User: The target is a DUF551 domain-containing protein from Lachnospiraceae.

Target sequence: MNILEKILEEIEERKKAYHMYSKEVDMIAMLDIRQRMRELNCVEKIIRSHMDEVKNDDWIPVEERLPEEDERYKGRKVIDVLVTTAKGKATKVQRQSHNGYWWWGRIYGEPTAWQPLPEPYIKNPK

Starting minibinder sequence: GPIVTVDEDDFTLEILARGRNVFLVRFRDKATGEITEVEVDASAEPSDGAKAFHVLQLASKLMIKNDAPTLTGEEFIAAHDALSAELRRQ

Co-folded model of the target and the binder:
């Protein structure tokens, strides 16, 4: 279960609690609970609108843009990225250059898409 | 002789001159003895560096087609330099 799914579960639990509480309170408190539930529904919609983006939004097809064409790597001569191939495996590969020519370092299969490397794990974040 | 030779346990890749701006890329599978060859005419490319690069792109595609790993960065640079020098000689 990813982090967005965990957040949605917590929102749903809170909505359930509000629903049960709404059956036990006066009209003023009930109206306040309705407004709180309306806000939770809005947040839930926002979260759901981004969930489909997470799966494939990070992959860039090689036909769309190569790593050296991406602004984040401006000035680099060697770029470490994740690559998928036609064989369906994701692996780290270097995008390398020499005399203005760019190529994929050693690779097993035809590259189809790439994405930036994730940030390294930080054992004790500040 | 070959301008470029990559000799691995499972295969050999060679690139030979066949004429002005024309190269033969040869892949030999050591397990089966099978040879796959592609003749590359680089005449349309604008410079010696671009011609060498085009030949190596096709060599890489041939290696992928034969389920072999492509060149390392060091091998690629050495091959590009060797092909460029051959093109200057022509």
């Amino acid at each position: 279960m990813n982090i967005l799914e965990k957040i949605l579960e917590e929102i749903e639990e809170r909505k359930k609690a509000y629903h049960m509480y709404s059956k036990e309170v006066d009209m003023i408190a009930m109206l306040d609970i309705r407004q709180r539930m309306r806000e939770l529904n809005c947040v839930e919609k926002i979260i759901r609108s981004h969930m489909d983006e997470v799966k494939n939004d990070d992959w860039i097809p090689v036909e769309e843009r190569l790593p050296e064409e991406d602004e984040r790597y401006k000035g680099r001569k060697v770029i470490d990225v994740l690559v998928t191939t036609a064989k369906g495996k994701a692996t780290k590969v270097q995008r390398q250059s020499h005399n203005g020519y760019w190529w994929w370092g050693r690779i097993y299969g035809e590259p189809t898409a790439w994405q930036p490397l994730p940030e390294p794990y930080i054992k004790n974040p500040k | 002789g070959p301008i470029v030779t990559v000799d691995e346990d499972d295969f050999t890749l060679e690139i030979l001159a066949r004429g002005r701006n024309v190269f033969l890329v040869r892949f030999r599978d050591k397990a089966t003895g099978e040879i796959t060859e592609v003749e590359v005419d680089a005449s349309a490319e604008p410079s010696d560096g671009a011609k060498a690069f085009h030949v190596l792109q096709l060599a890489s595609k041939l290696m992928i087609k034969n389920d072999a790993p492509t060149l390392t960065g060091e091998e690629f640079i050495a091959a590009h330099d060797a092909l460029s020098a051959e093109l200057r000689r022509q």

Expert: All the structures and outcomes discussed here are computed predictions, and none has been measured in an experiment.

User: The first step changes the binder's I to Y at position 64, in helix 1. What happens?

Expert: The design is predicted to bind more tightly. Isoleucine rests against the target's G109 and E110, and tyrosine keeps both contacts while also reaching P111, so the larger ring probably covers this loop better. Elsewhere, binder K61 gains a salt bridge to target E110, while binder T70 stops packing against target I107 and binder D81 loses its hydrogen bond to target H98. This design becomes the parent, the best so far and the base for further edits.

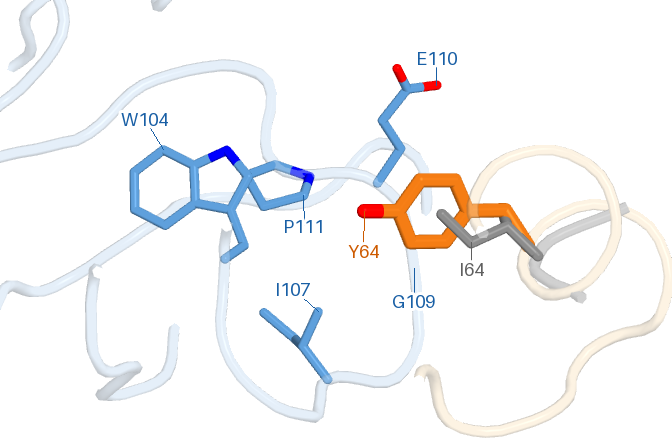
I to Y at position 64, with the old side chain gray, the new one orange and target W104, I107, G109, E110 and P111 blue. Each close-up shows one of several predicted models, with close polar atoms joined by dashes; the discussion ignores those that don't recur across predictions.

User: What about T to L at position 70, in the loop between the binder's helices, with E to D at position 75, in helix 2?

Expert: This variant is predicted to bind much more weakly, so the parent stays. In the parent, T70 hydrogen bonds with target R106 and I107, and E75 forms a salt bridge with R106. The variant has no reliable placement on the target. Leucine lacks threonine's hydroxyl and aspartate has less reach than glutamate, so either edit could be responsible.

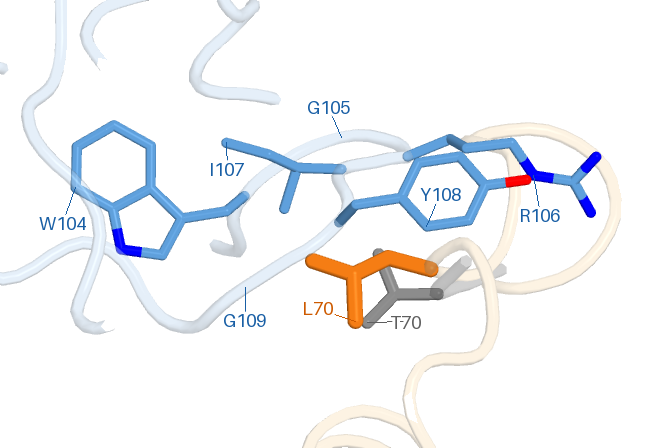
T to L at position 70, overlaid on the parent's pose beside target W104 through G109.

User: And P to I at position 69 with L to F at position 71, both in that binder loop?

Expert: Together they give a design predicted to bind more tightly, and it becomes the parent. I69 lies against target R106 and Y108, as proline did, and F71 keeps leucine's backbone-to-backbone hydrogen bond with R106. The unchanged contacts don't explain the gain, and neither edit can be credited alone.

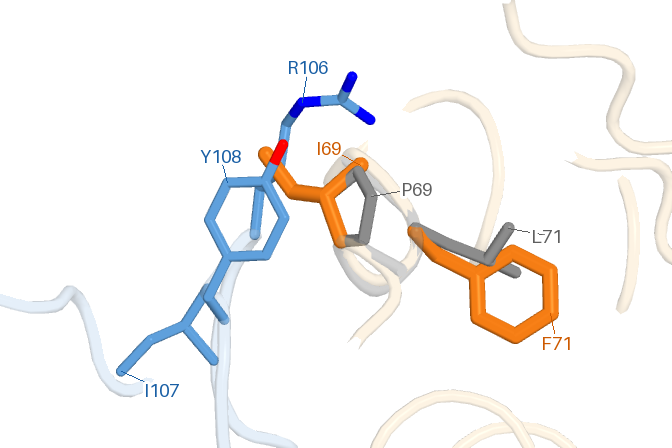
P to I at position 69 and L to F at position 71, with target R106, I107 and Y108.

User: How does Y to A at position 64 fare?

Expert: With alanine, the design is predicted to bind far more weakly, and the parent keeps its tyrosine. Alanine still touches target G109 and E110 but no longer reaches P111. Taken with the first step, this suggests that broad coverage of the patch, out to the proline, matters.

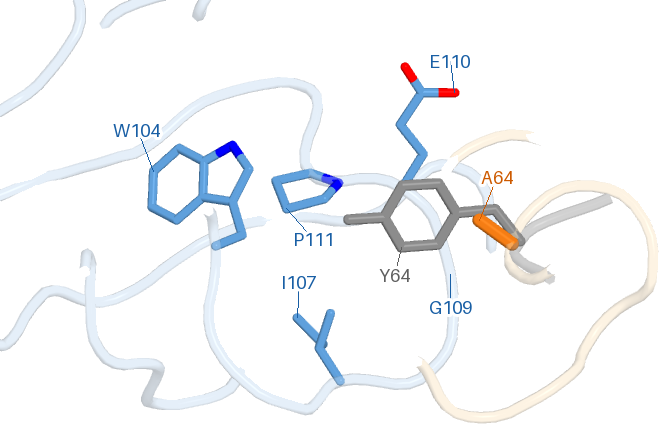
Y to A at position 64, near target G109, E110 and P111.

User: The next step pairs A to K at position 50, in helix 1, with T to V at position 70. What is the result?

Expert: It is predicted to bind much more weakly, and neither edit is kept. The parent's A50 hydrogen bonds through its backbone to target Y101, but the variant's contacts are too uncertain to read. Valine resembles threonine in shape but lacks the hydroxyl that bonds to the backbone of target I107. That loss is a plausible cause, though the long, charged lysine could also interfere.

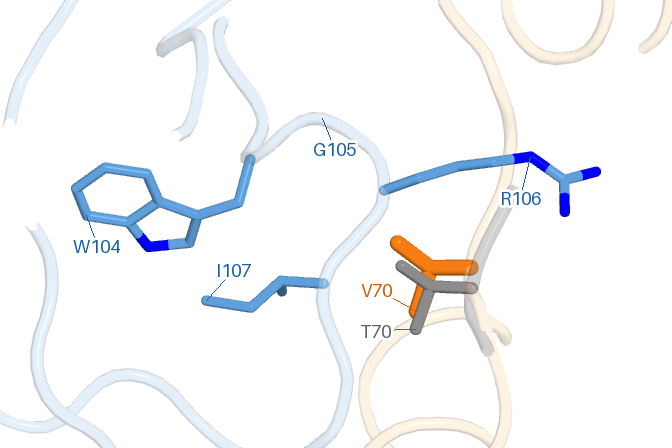
T to V at position 70, with target W104 through I107.

User: What does F to N at position 71 do by itself?

Expert: Predicted binding is far weaker, so F71 stays. Its hydrogen bond to target R106 uses the backbone, which asparagine also offers, yet no dependable bound arrangement emerges. Since both leucine and phenylalanine support that bond, a hydrophobic side chain here may hold the binder's loop in shape.

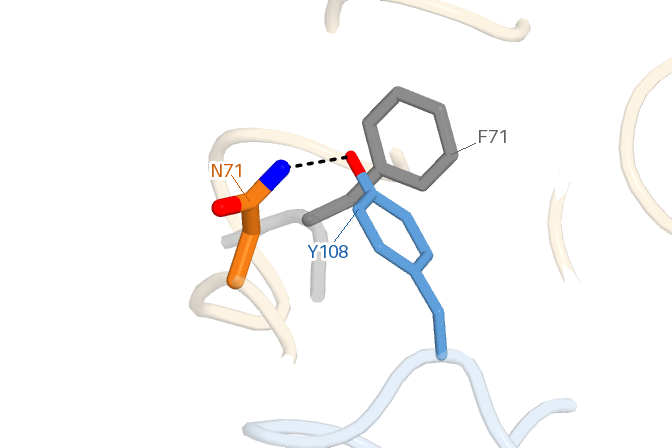
F to N at position 71, with target Y108.

User: Suppose the edits are D to Y at position 67 and T to Y at position 70, both in the loop?

Expert: That design is predicted to bind much more weakly and is set aside. The parent's D67 forms a salt bridge with target K87, and its T70 bonds closely with target R106 and I107. Where the variant sits is unclear. Losing the charge at 67 could hurt, as could crowding a large ring into position 70.

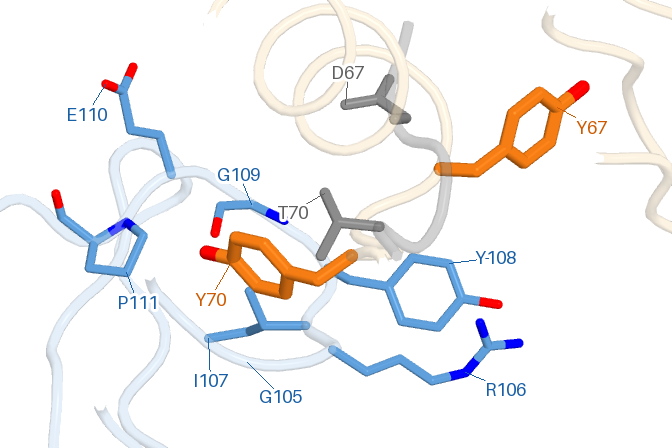
D to Y at position 67 and T to Y at position 70, overlaid on the parent's pose near target G105 through P111.

User: What follows from I to H at position 69 with T to E at position 72, also in the loop?

Expert: The pair is predicted to bind far more weakly, leaving the parent unchanged. H69 keeps the packing against target R106 and Y108 and adds a hydrogen bond to R106. E72 touches that arginine as threonine did and adds a salt bridge. Binder Y64 also gains contact with target I107, while binder T70 trades its backbone hydrogen bond to R106 for a bond to the backbone of target G105. The added contacts don't explain the drop, though the new polar groups may pay more for shedding water than they recover.

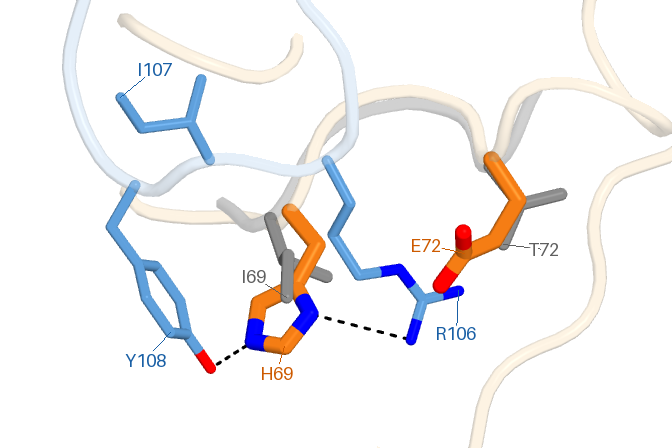
I to H at position 69 and T to E at position 72, with target R106, I107 and Y108.

User: And A to V at position 68, in the same loop?

Expert: It is predicted to bind about as tightly as the parent, which keeps A68. Both side chains only graze target I107 and Y108. Binder I69 picks up contact with I107, without evident benefit.

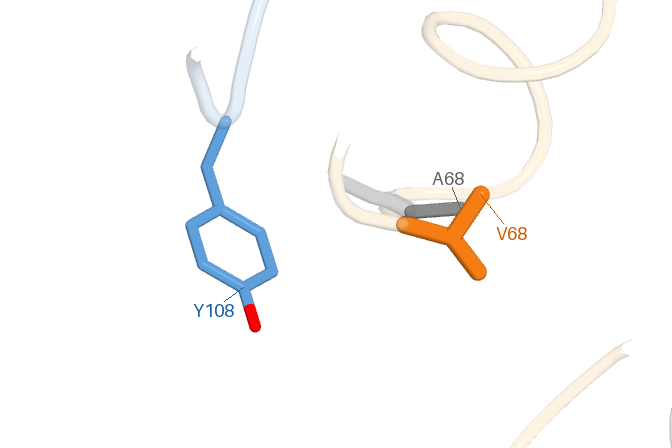
A to V at position 68, with target Y108.

User: How about F to M at position 53, in helix 1, plus D to H at position 67?

Expert: Much weaker binding is predicted, and both edits are dropped. The parent's F53 nestles against target Y101 and W102, and its D67 pairs with target K87. The variant cannot be placed with confidence. Flexible methionine may fit those aromatic rings less well, and histidine lacks the negative charge, but this step doesn't separate the two effects.

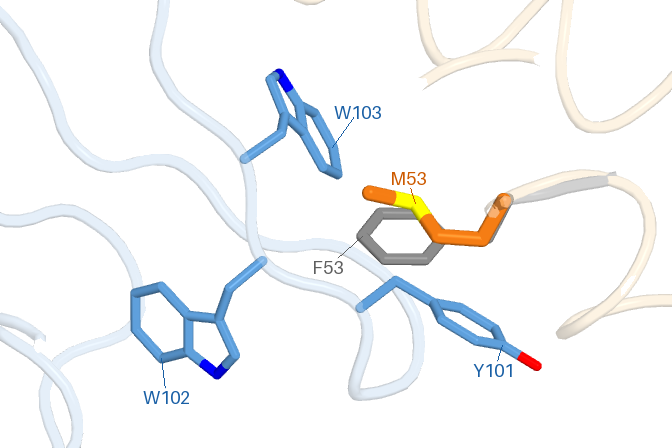
F to M at position 53, overlaid on the parent's pose beside target Y101, W102 and W103.

User: What happens with E to W at position 8, in the binder's first strand?

Expert: The variant is predicted to bind more weakly, so E8 remains. Tryptophan lies against target R106 but gives up glutamate's salt bridge to it. Binder T70 also loses its backbone hydrogen bond to R106, while binder I69 gains contact with target I107. Charge pairing seems to suit this position better than bulk.

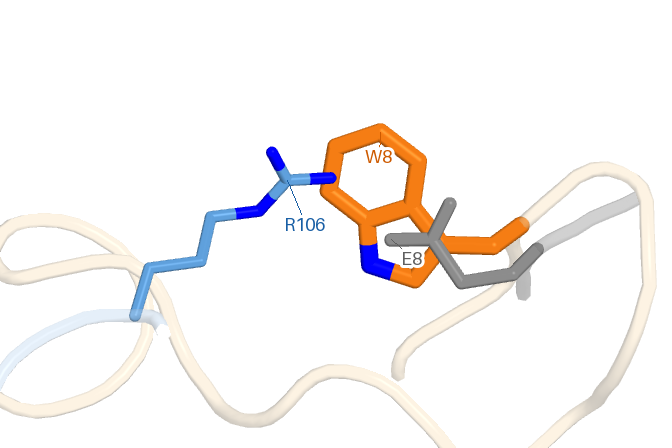
E to W at position 8, with target R106.

User: Consider T to D at position 72 with I to T at position 77, in helix 2. How do they do?

Expert: They yield a design predicted to bind far more weakly, and the parent stands. D72 still touches target R106, without forming a salt bridge. Isoleucine at 77 contacts target H98 and W103, whereas threonine reaches only H98. Binder T70 swaps its backbone bond to R106 for a bond to the backbone of target G105, and binder I69 gains contact with target I107. Lost hydrophobic cover on W103 may contribute, but neither edit is isolated.

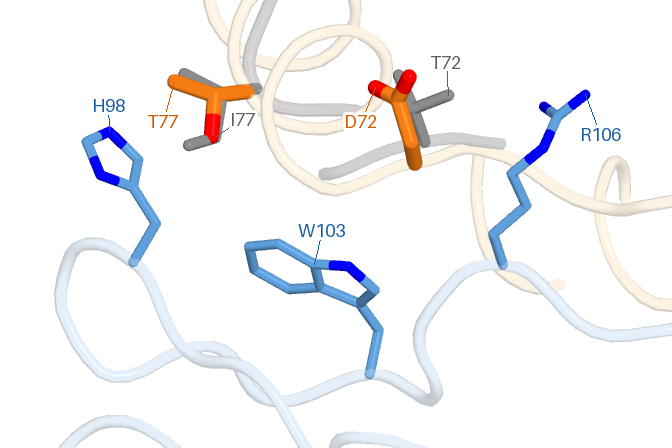
T to D at position 72 and I to T at position 77, with target H98, W103 and R106.

User: What about Y to R at position 64 together with I to L at position 69?

Expert: This step is predicted to weaken binding greatly and is not carried forward. In the parent, Y64 covers target G109 through P111, and I69 meets target R106 and Y108. The variant has no trustworthy bound structure to compare. Arginine may replace the ring poorly, or leucine's different branching may unsettle the loop.

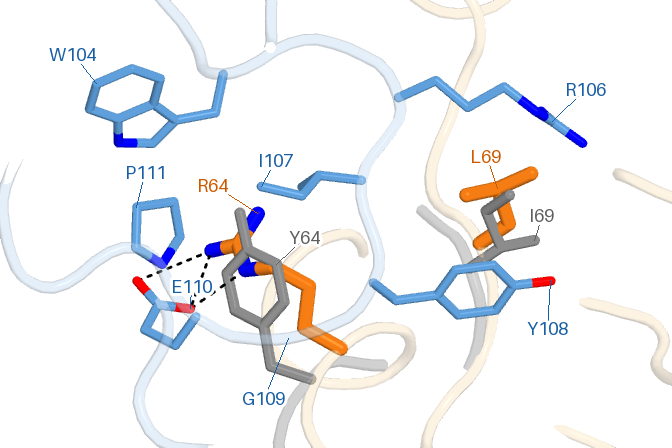
Y to R at position 64 and I to L at position 69, overlaid on the parent's pose near target W104 and R106 through P111.

User: And G to W at position 49, in helix 1?

Expert: With tryptophan, the design is predicted to bind much more weakly, so glycine stays. G49 only brushes target Y101, and the variant finds no well-defined position on the target. There is probably too little room for so large a side chain.

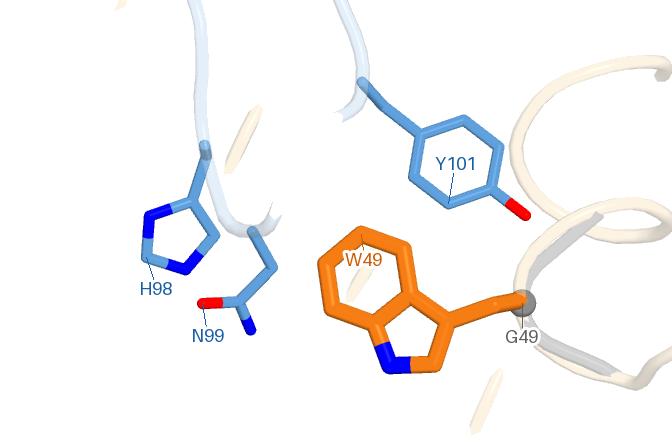
G to W at position 49, with target H98, N99 and Y101.

User: How does E to Q at position 8 do alongside F to V at position 76, in helix 2?

Expert: The combination is predicted to bind more weakly and is not kept. Neutral glutamine loses the salt bridge and hardly meets target R106. Valine still contacts target W103, though it offers less surface than phenylalanine, and binder I69 gains contact with target I107. The result fits a preference for negative charge at position 8, but the smaller residue at 76 could also account for it.

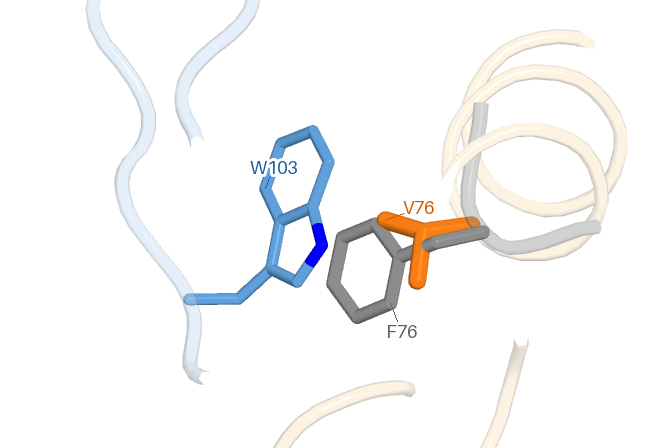
F to V at position 76, with target W103.

User: What comes of E to G at position 45, in a loop, with S to Q at position 60, in helix 1?

Expert: This design is predicted to bind more tightly and becomes the parent. Serine at 60 makes no lasting contact with the target, whereas the longer glutamine hydrogen bonds to the backbone of target W104. Neither residue at 45 steadily touches the target. The new bond is a plausible explanation, although an indirect effect of glycine can't be excluded.

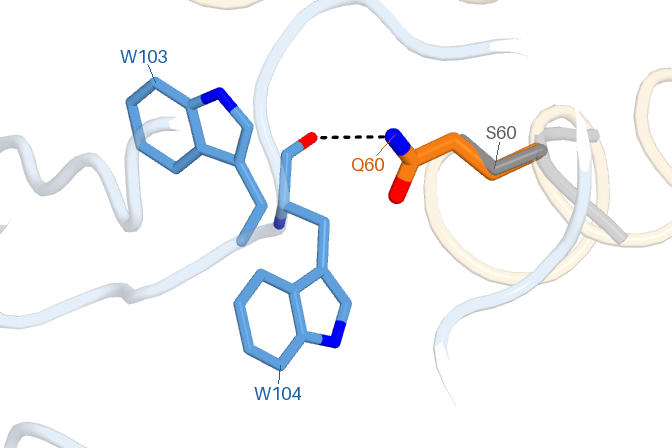
S to Q at position 60, with target W103 and W104.

User: And V to L at position 25, in the binder's third strand?

Expert: Predicted binding is essentially unchanged, and the parent keeps V25. Neither side chain makes a consistent contact with the target, which fits a conservative swap away from the interface.

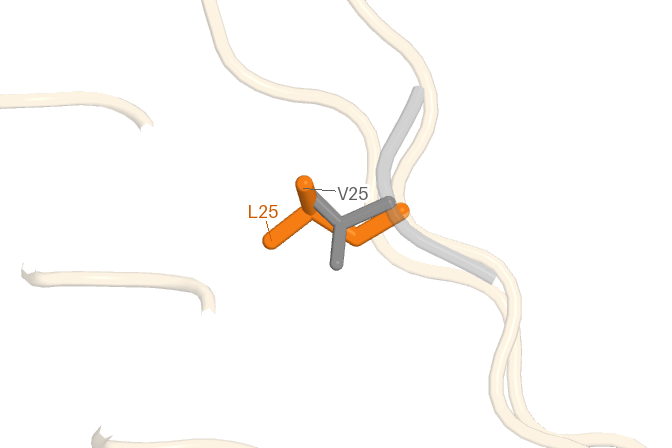
V to L at position 25, with no target residue near enough to show.

User: Which design is best overall?

Expert: It is the current parent: GPIVTVDEDDFTLEILARGRNVFLVRFRDKATGEITEVEVDASAGPSDGAKAFHVLQLAQKLMYKNDAITFTGEEFIAAHDALSAELRRQ

It carries E to G at position 45, S to Q at position 60, I to Y at position 64, P to I at position 69 and L to F at position 71. It is predicted to bind far more tightly than the starting design, and its interface is modelled with confidence.

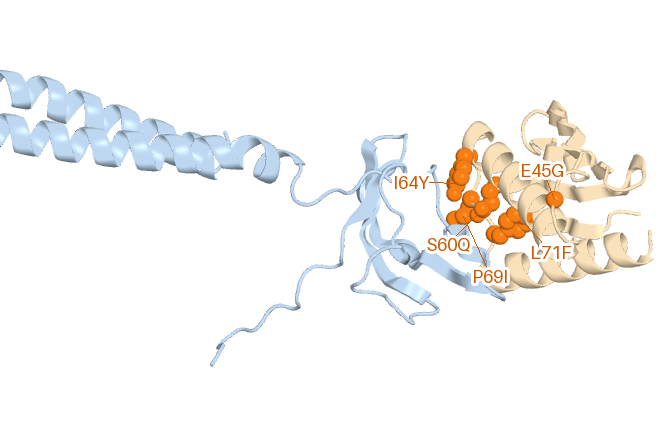
The whole final complex, with the target pale blue, the binder pale orange and side chains that differ from the start as orange spheres.

User: What does this target want from a binder?

Expert: The predictions favor a binder loop that hydrogen bonds along target G105, R106 and I107, with a small hydroxyl-bearing T70 between hydrophobic I69 and F71. Every replacement of T70 fares poorly, although each comes with a second edit.

They also favor a large aromatic residue at binder position 64 to cover target G109 through P111, and a negative charge at position 8 to meet target R106. The best design pairs binder D67 with target K87 and binder K61 with target E110, and its long, polar Q60 reaches the backbone of target W104. Its hydrophobic F53, F76 and I77, together with H80, cover the target's aromatic patch of H98 and Y101 through W103, though the evidence there comes from contacts and paired edits.

The predictions argue against bulk at binder position 49, a small residue at 64, a polar one such as asparagine at 71, and removing the charge at 8. They also caution against adding polar groups at 69 and 72 together, since extra bonds to target R106 can accompany much weaker predicted binding.